A nanobody against bacterial desulfoferrodoxin

A protein surface that mixes charged, polar and greasy groups poses an awkward chemical problem: a binder has to displace water from it and make up for the hydrogen bonds that the water supplied. The site here, built largely from loops of bacterial desulfoferrodoxin, was such a surface.

The target sequence was: MTNKLEVYKCEVCGIVAETLDEGAGEMICCGQPMQLMAERTGDPAEEKHVPFVEPLADGIIVRLGQNAAHPMEPTHFIQWVEVIVPDGRTNRQFLTPGQEPHARFTGVDPDGLIVRAMCNVHGLWRS

The starting nanobody was: QVQLVESGGGLVQAGGSLKVSCAASGRAVSKISVAWFRQAPGKEREFVSGINHLGRTLYADSVKGRFTISRDNTKNTVSLQMDSLKPEDTAVYYCAAEEFGRDLGEPEDYYLYWGQGTQVTVSS

This is the structural model for those sequences.
């Protein structure tokens, strides 16, 4: 059973998939159910994973995190940041090790946004 | 959100046994990864043993054969049975957990939730 914009990860091969519509079926990869990546909202360790949104004159900047920077190493980094606008548009920026753990989005009203970020170790996080 | 509370620490003579327990709340221990770390005075905190959601276990070489990690789904606890204790096992023992991580990792930064620790002292 799936819902729109759910994120699934295969525990065997590591493929990550996002569902675009709901359905009664089951997400299968490598012969087994994929792991649903629940949206996490509270980070007990200095809020490194919860996306922190700052308004800019022409959009927003999203930081991972507010008080301390998330690692950006090959084995432990933020893979992408995603902004979901109330009208349904989705903007996603992929990050790679060595970059700063932040992303700028132009032309985005900060009100009513859902912001998500994916850590390759600790999964999916939401503002 | 996972909260962890350690118990069962104390003073024991070398060669003796002690069991420390980690009571979890907020998530079932059958759905998370839980590990024990320890920190002796003047040393870095080190991995001791872990158990993942599937029940797979991992032990540091220094404790293999002497320590046994287990979980009790009814009490929602993870315990570390420590046998054949040595003075070098003296440390504060910490319980740590990762709520959605399915792997069983040794690095500290794999675990986001930590208890306050319980002192284990092994006298000669």
């Amino acid at each position: 059973m799936t819902n729109k914009l759910e994120v699934y990860k295969c525990e065997v091969c590591g493929i990550v998939a996002e569902t675009l519509d709901e359905g009664a079926g089951e997400m299968i990869c490598c012969g087994q159910p994929m792991q649903l990546m629940a949206e996490r909202t509270g980070d007990p360790a200095e809020e490194k994973h919860v996306p922190f949104v700052e308004p800019l004159a022409d959009g927003i900047i999203v930081r991972l995190g507010q008080n301390a920077a998330h690692p950006m190493e090959p084995t432990h980094f933020i893979q992408w940041v995603e902004v979901i606008v109330p009208d349904g548009r989705t903007n996603r920026q992929f990050l790679t090790p060595g970059q700063e753990p932040h992303a700028r989005f132009t032309g985005v009203d900060p009100d009513g946004l859902i912001v998500r970020a994916m850590c390759n170790v600790h999964g999916l996080w939401r503002s | 959100q996972v909260q962890l509370v350690e118990s069962g620490g104390g003073l024991v003579q070398a060669g003796g046994s002690l069991k420390v327990s980690c009571a979890a709340s907020g998530r079932a221990v059958s759905k998370i990864s839980v590990a024990w770390f320890r920190q002796a005075p003047g040393k870095e905190r080190e991995f001791v043993s872990g158990i993942n959601h599937l029940g797979r276990t991992l032990y540091a070489d220094s404790v293999k054969g002497r320590f046994t990690i287990s979980r009790d789904n009814t009490k929602n606890t993870v315990s570390l049975q420590m046998d054949s204790l040595k003075p070098e096992d003296t440390a504060v023992y910490y319980c740590a957990a990762e709520e959605f991580g399915r792997d069983l990792g040794e690095p500290e930064d794999y675990y986001l939730y930590w208890g306050q620790g319980t002192q284990v002292t092994v006298s000669s």

All structures and effects on binding came from computation, with nothing measured at the bench. Residues were numbered sequentially along each chain, without an antibody numbering scheme. Each trial was compared with the working design, the best one up to that point.

The first trial, Tyr110Phe in the binder's CDR3 loop, ranked lower than the start. The edit removed a hydroxyl from an aromatic ring, but neither version could be placed reliably on the target, so no contact explained the result. The start remained the working design.

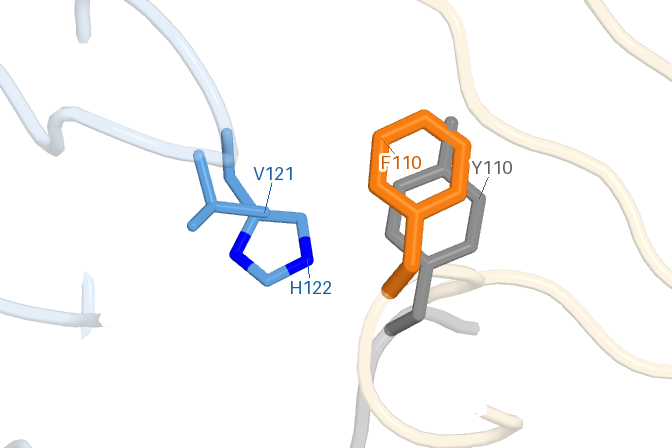
Tyr110Phe, with the old side chain in gray, the new one in orange, and target residues Val121 and His122 in blue. The close-ups each come from a single predicted structure, whose polar contacts are dashed; a bond that most other predictions lack is treated as absent in the text.

Gly101Leu, also in CDR3, was predicted to be helpful and was kept. The nanobody now had a defined pose, although the leucine itself made no consistent contact with the target. Leucine allows fewer backbone conformations than glycine, so it may have acted on the shape of the loop.

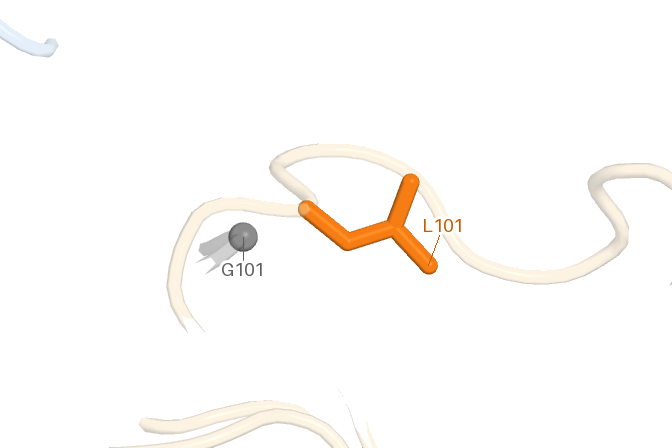
Gly101Leu, with no target residue near enough to be drawn.

His53Arg + Phe100Tyr + Arg102Gln + Tyr110Phe gave a better predicted binder. In CDR2, His53 had hydrogen-bonded to the target's Glu11, and the positively charged arginine formed a salt bridge there instead. In CDR3, Tyr100 lay against the target's Gln35, Met37 and Arg40, as the phenylalanine had. It also traded contact with target Gly123 for His122 and added a hydrogen bond to the backbone of Ala38.

The binder's Gln102 rested against target Glu11, whose backbone the earlier arginine had hydrogen-bonded. Its Phe110 kept the tyrosine's contacts with target Val121 and His122 and also reached His76. All four edits entered the working design, and this trial could not divide the credit among them.

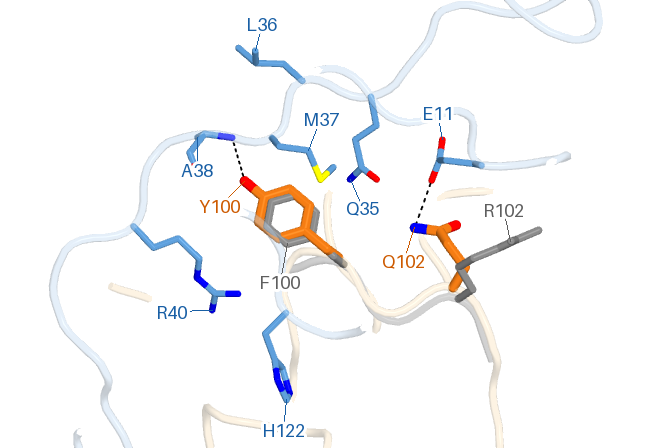
Phe100Tyr and Arg102Gln, with target residues including Glu11, Gln35, Met37, Ala38, Arg40 and His122.

Glu99Gln in CDR3 was expected to hurt and was dropped. The glutamate had lain against the target's Arg40, which the neutral amide only grazed. The binder's Tyr100 also lost touch with that arginine, though contacts appeared with target Gly123 and His49. A negative charge may have helped to seat the loop beside a positive residue.

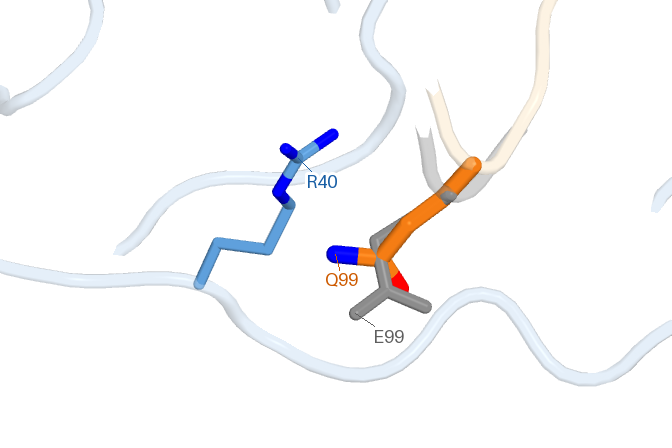
Glu99Gln beside the target's Arg40.

Arg53Lys ranked lower, so arginine stayed. Lysine preserved the salt bridge to the target's Glu11 but no longer packed against it, and a new contact between binder Leu112 and target His49 evidently did not compensate. This suggested that arginine's broad, flat guanidinium group offered something beyond charge.

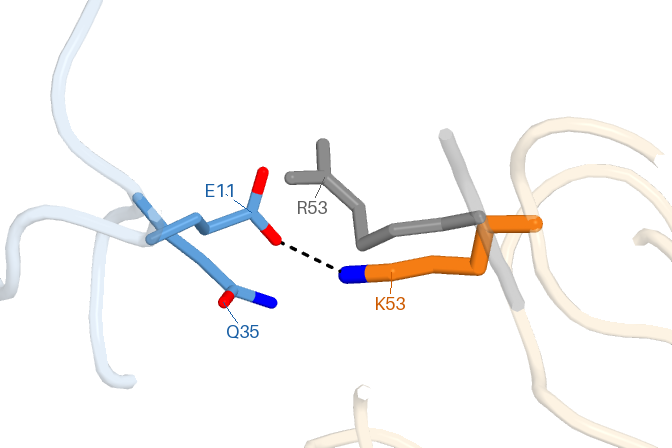
Arg53Lys with the target's Glu11 and Gln35.

Glu98Tyr in CDR3 was predicted to be very harmful and was discarded. The glutamate had formed a salt bridge with the target's Arg40 and leaned on its His122. With tyrosine, the model could no longer settle on a placement for the nanobody. The lost charge pair, the bulk of the ring or both could have been responsible.

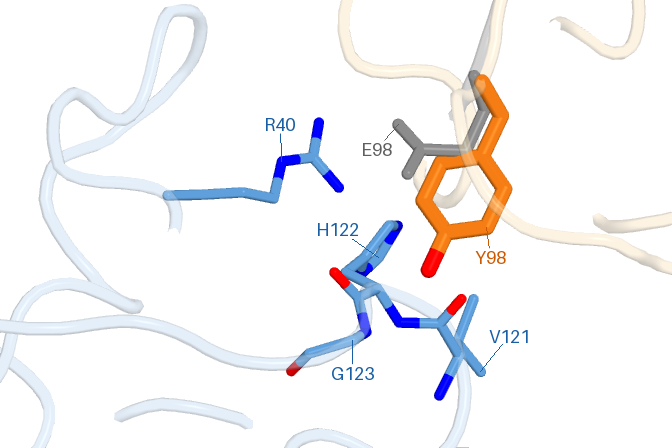
Glu98Tyr laid onto the earlier design's pose, with target Arg40, Val121, His122 and Gly123.

Pro107Glu in CDR3 made the nanobody far more likely to bind, by the model, and was carried forward. Neither residue held a lasting contact with the target, but the interface shifted elsewhere. Binder Leu54 now met target Glu11, the backbone of binder Glu99 hydrogen-bonded to target Gln35, and binder Leu101 formed a backbone-to-backbone hydrogen bond with target Val121. Hydrogen bonds from binder Tyr100 to target Ala38 and from binder Tyr113 to target Arg40 disappeared. Removing proline's constraint may have let the loop sit better, although the added charge could also have mattered.

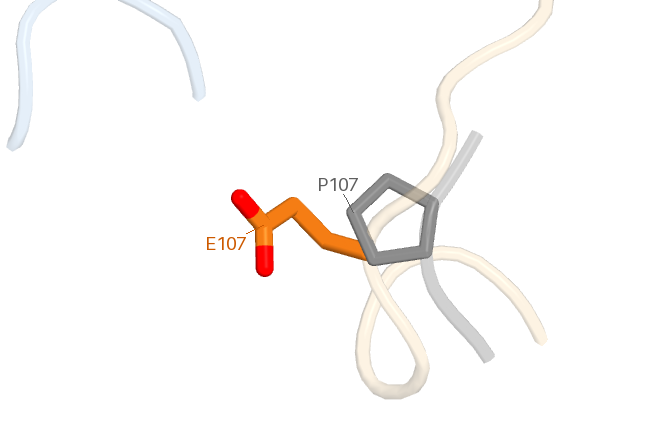
Pro107Glu, with no target residue within drawing distance.

Arg53Gly gave a much poorer predicted binder than this new working design and was rejected. Arginine had packed against the target's Glu11 and Gln35 and paired with the charge of Glu11, whereas glycine, lacking a side chain, kept none of this. The binder's Leu54, Leu101 and Gln102 lost contacts too, suggesting that the arginine supported the fit of both CDR2 and CDR3.

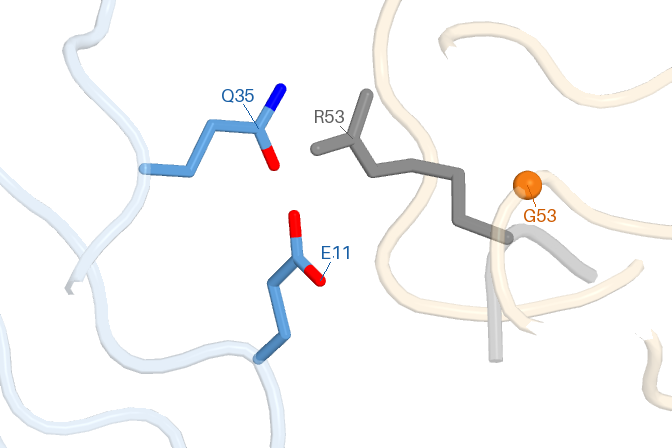
Arg53Gly with the target's Glu11 and Gln35.

Phe110Tyr ranked lower and was not kept. Tyrosine retained the contacts with target His76, Val121 and His122 and even added a hydrogen bond to the backbone of Thr75. However, binder Leu101 lost its backbone bond to target Val121, and binder Asp109 stopped packing against target His76. The new bond may have come at the expense of the surrounding fit. Since tyrosine had ranked above phenylalanine in the starting nanobody, the preference seemed to depend on context.

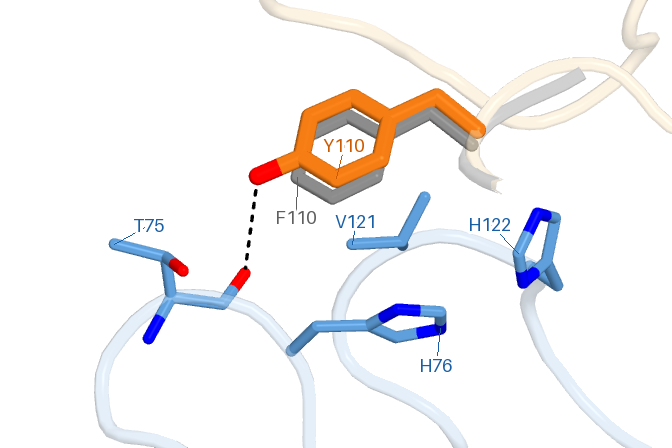
Phe110Tyr among target residues Thr75, His76, Val121 and His122.

Glu99Ile was expected to hurt badly, and glutamate stayed. The backbone hydrogen bond to the target's Gln35 gave way to glancing contact with Gln35 and Arg40, and the binder's Leu54 and Leu101 lost their partners. Isoleucine is uncharged and branches close to the backbone, and either feature might have unsettled the loop.

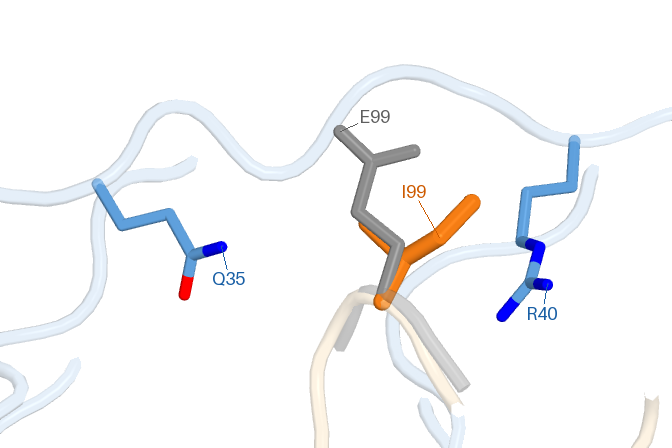
Glu99Ile with the target's Gln35 and Arg40.

Leu101Tyr ranked far lower and was set aside. Tyrosine only brushed the target's Lys9, Gln35, Asn120 and Val121, and the backbone bond to Val121 was gone. The binder's Leu54, Glu99 and Gln102 also gave up contacts. The larger ring probably displaced a backbone that leucine had left well positioned.

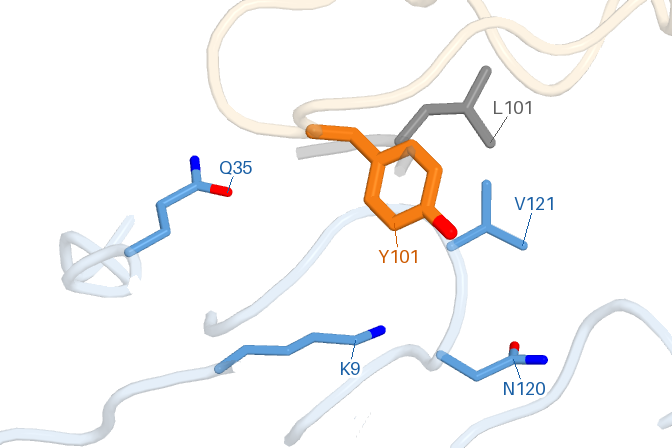
Leu101Tyr with target residues Lys9, Gln35, Asn120 and Val121.

Glu98Phe + Glu99Thr + Asp109Asn + Leu112Phe, all in CDR3, was predicted to be very harmful and was not adopted. No dependable pose remained. The edits removed acidic residues that had engaged the target's Arg40, Gln35, His76 and His122, and enlarged a leucine that had nestled against its Pro44, His122 and Trp125. The result resembled that of Glu98Tyr, but could not be pinned on any one edit.

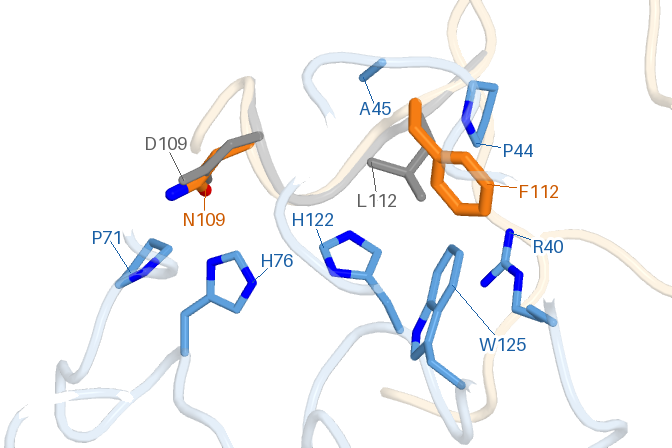
Leu112Phe and Asp109Asn laid onto the earlier design's pose, with target residues including Pro44, His76, His122 and Trp125.

Tyr100Asn + Leu101Gly + Asp109Thr + Phe110Trp left the nanobody far less likely to bind, by the model, and the working design stood. The replaced residues had covered the target's Gln35, Met37, Arg40 and His76 and its loop from Val121 to Gly123. The variant could not be placed with any certainty. Lost aromatic packing, a looser backbone and crowding by tryptophan were all plausible causes.

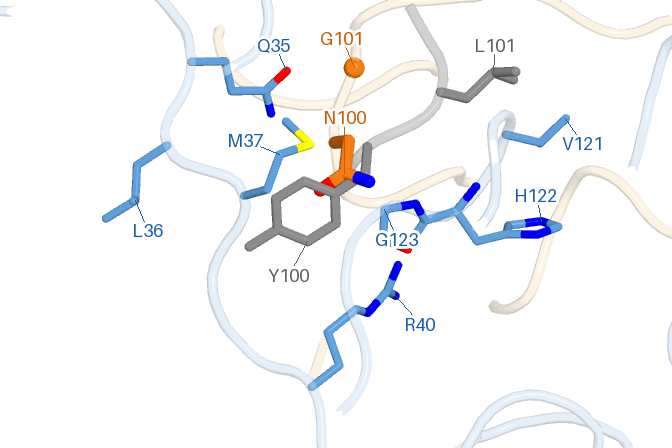
Tyr100Asn and Leu101Gly laid onto the earlier design's pose, with target residues including Gln35, Met37, Arg40 and Val121.

Asp109Asn alone was predicted to be harmless, ranking about level, so aspartate was retained. Asparagine lost the hydrogen bond to the target's His76 but still lay against that ring and kept the backbone hydrogen bond to target His122. Neither the charge nor the lost bond appeared to matter much.

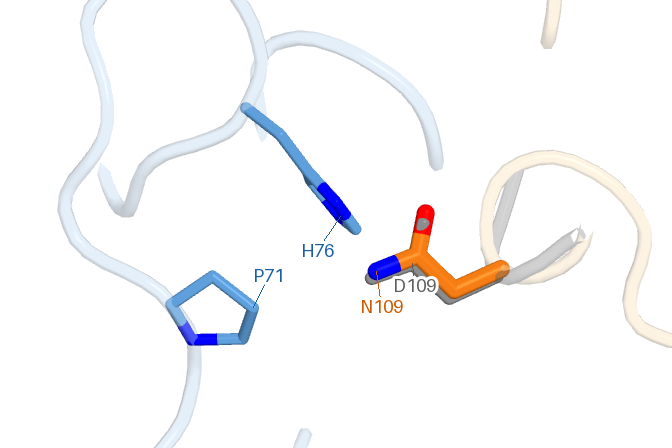
Asp109Asn beside the target's Pro71 and His76.

Tyr100Ser was a much poorer predicted binder and was dropped. Serine hydrogen-bonded to the backbone of target Val121 and still touched His122, but gave up the ring's packing against Gln35, Met37, Arg40 and Gly123. The binder's Glu99 gained a salt bridge to target Arg40, while it and the nearby Leu101 lost their backbone hydrogen bonds. New polar contacts apparently could not replace a broad aromatic surface.

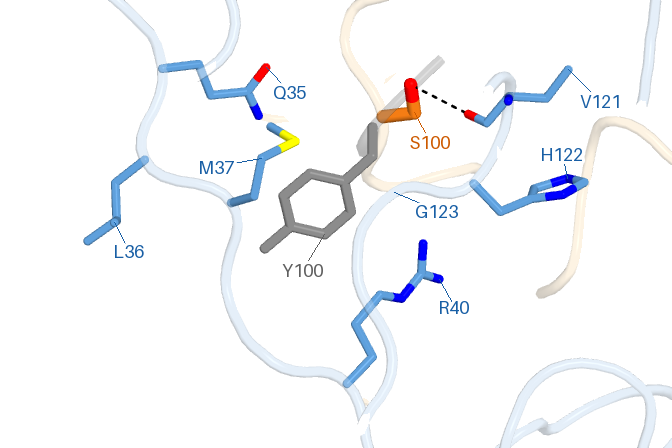
Tyr100Ser with target residues including Gln35, Met37, Arg40, Val121 and His122.

The best design overall carried His53Arg + Phe100Tyr + Gly101Leu + Arg102Gln + Pro107Glu + Tyr110Phe. It ranked far higher than the start, and its interface was predicted with confidence.

Its sequence was: QVQLVESGGGLVQAGGSLKVSCAASGRAVSKISVAWFRQAPGKEREFVSGINRLGRTLYADSVKGRFTISRDNTKNTVSLQMDSLKPEDTAVYYCAAEEYLQDLGEEEDFYLYWGQGTQVTVSS

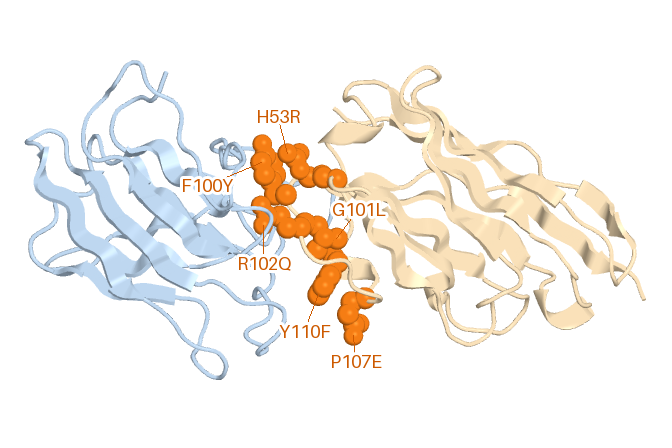
The whole final complex, with the target in pale blue, the binder in pale orange, and side chains that differ from the start as orange spheres.

The predictions favored an interface carried mainly by CDR3, with support from CDR2. They favored complementary charges, with binder Arg53 against target Glu11 and binder Glu98 against target Arg40. They also favored an aromatic ring at binder position 100, spread over target Gln35, Met37, Arg40 and His122, and, in this setting, phenylalanine at 110 against target His76 and Val121. The binder's Gln102 and Leu112 extended the interface, though neither position was edited alone, and position 109 accepted an acid or its amide.

Loop shape seemed to matter as well: the model preferred glutamate at 99 and leucine at 101, which bonded through their backbones, and glutamate over proline at 107, which had no steady contact. The changes to avoid, by these predictions, were shrinking the side chains at 53 or 100, putting aromatic bulk at 98 or 101, removing the acid at 99, and gaining a hydrogen bond at the cost of the packing and backbone bonds around it.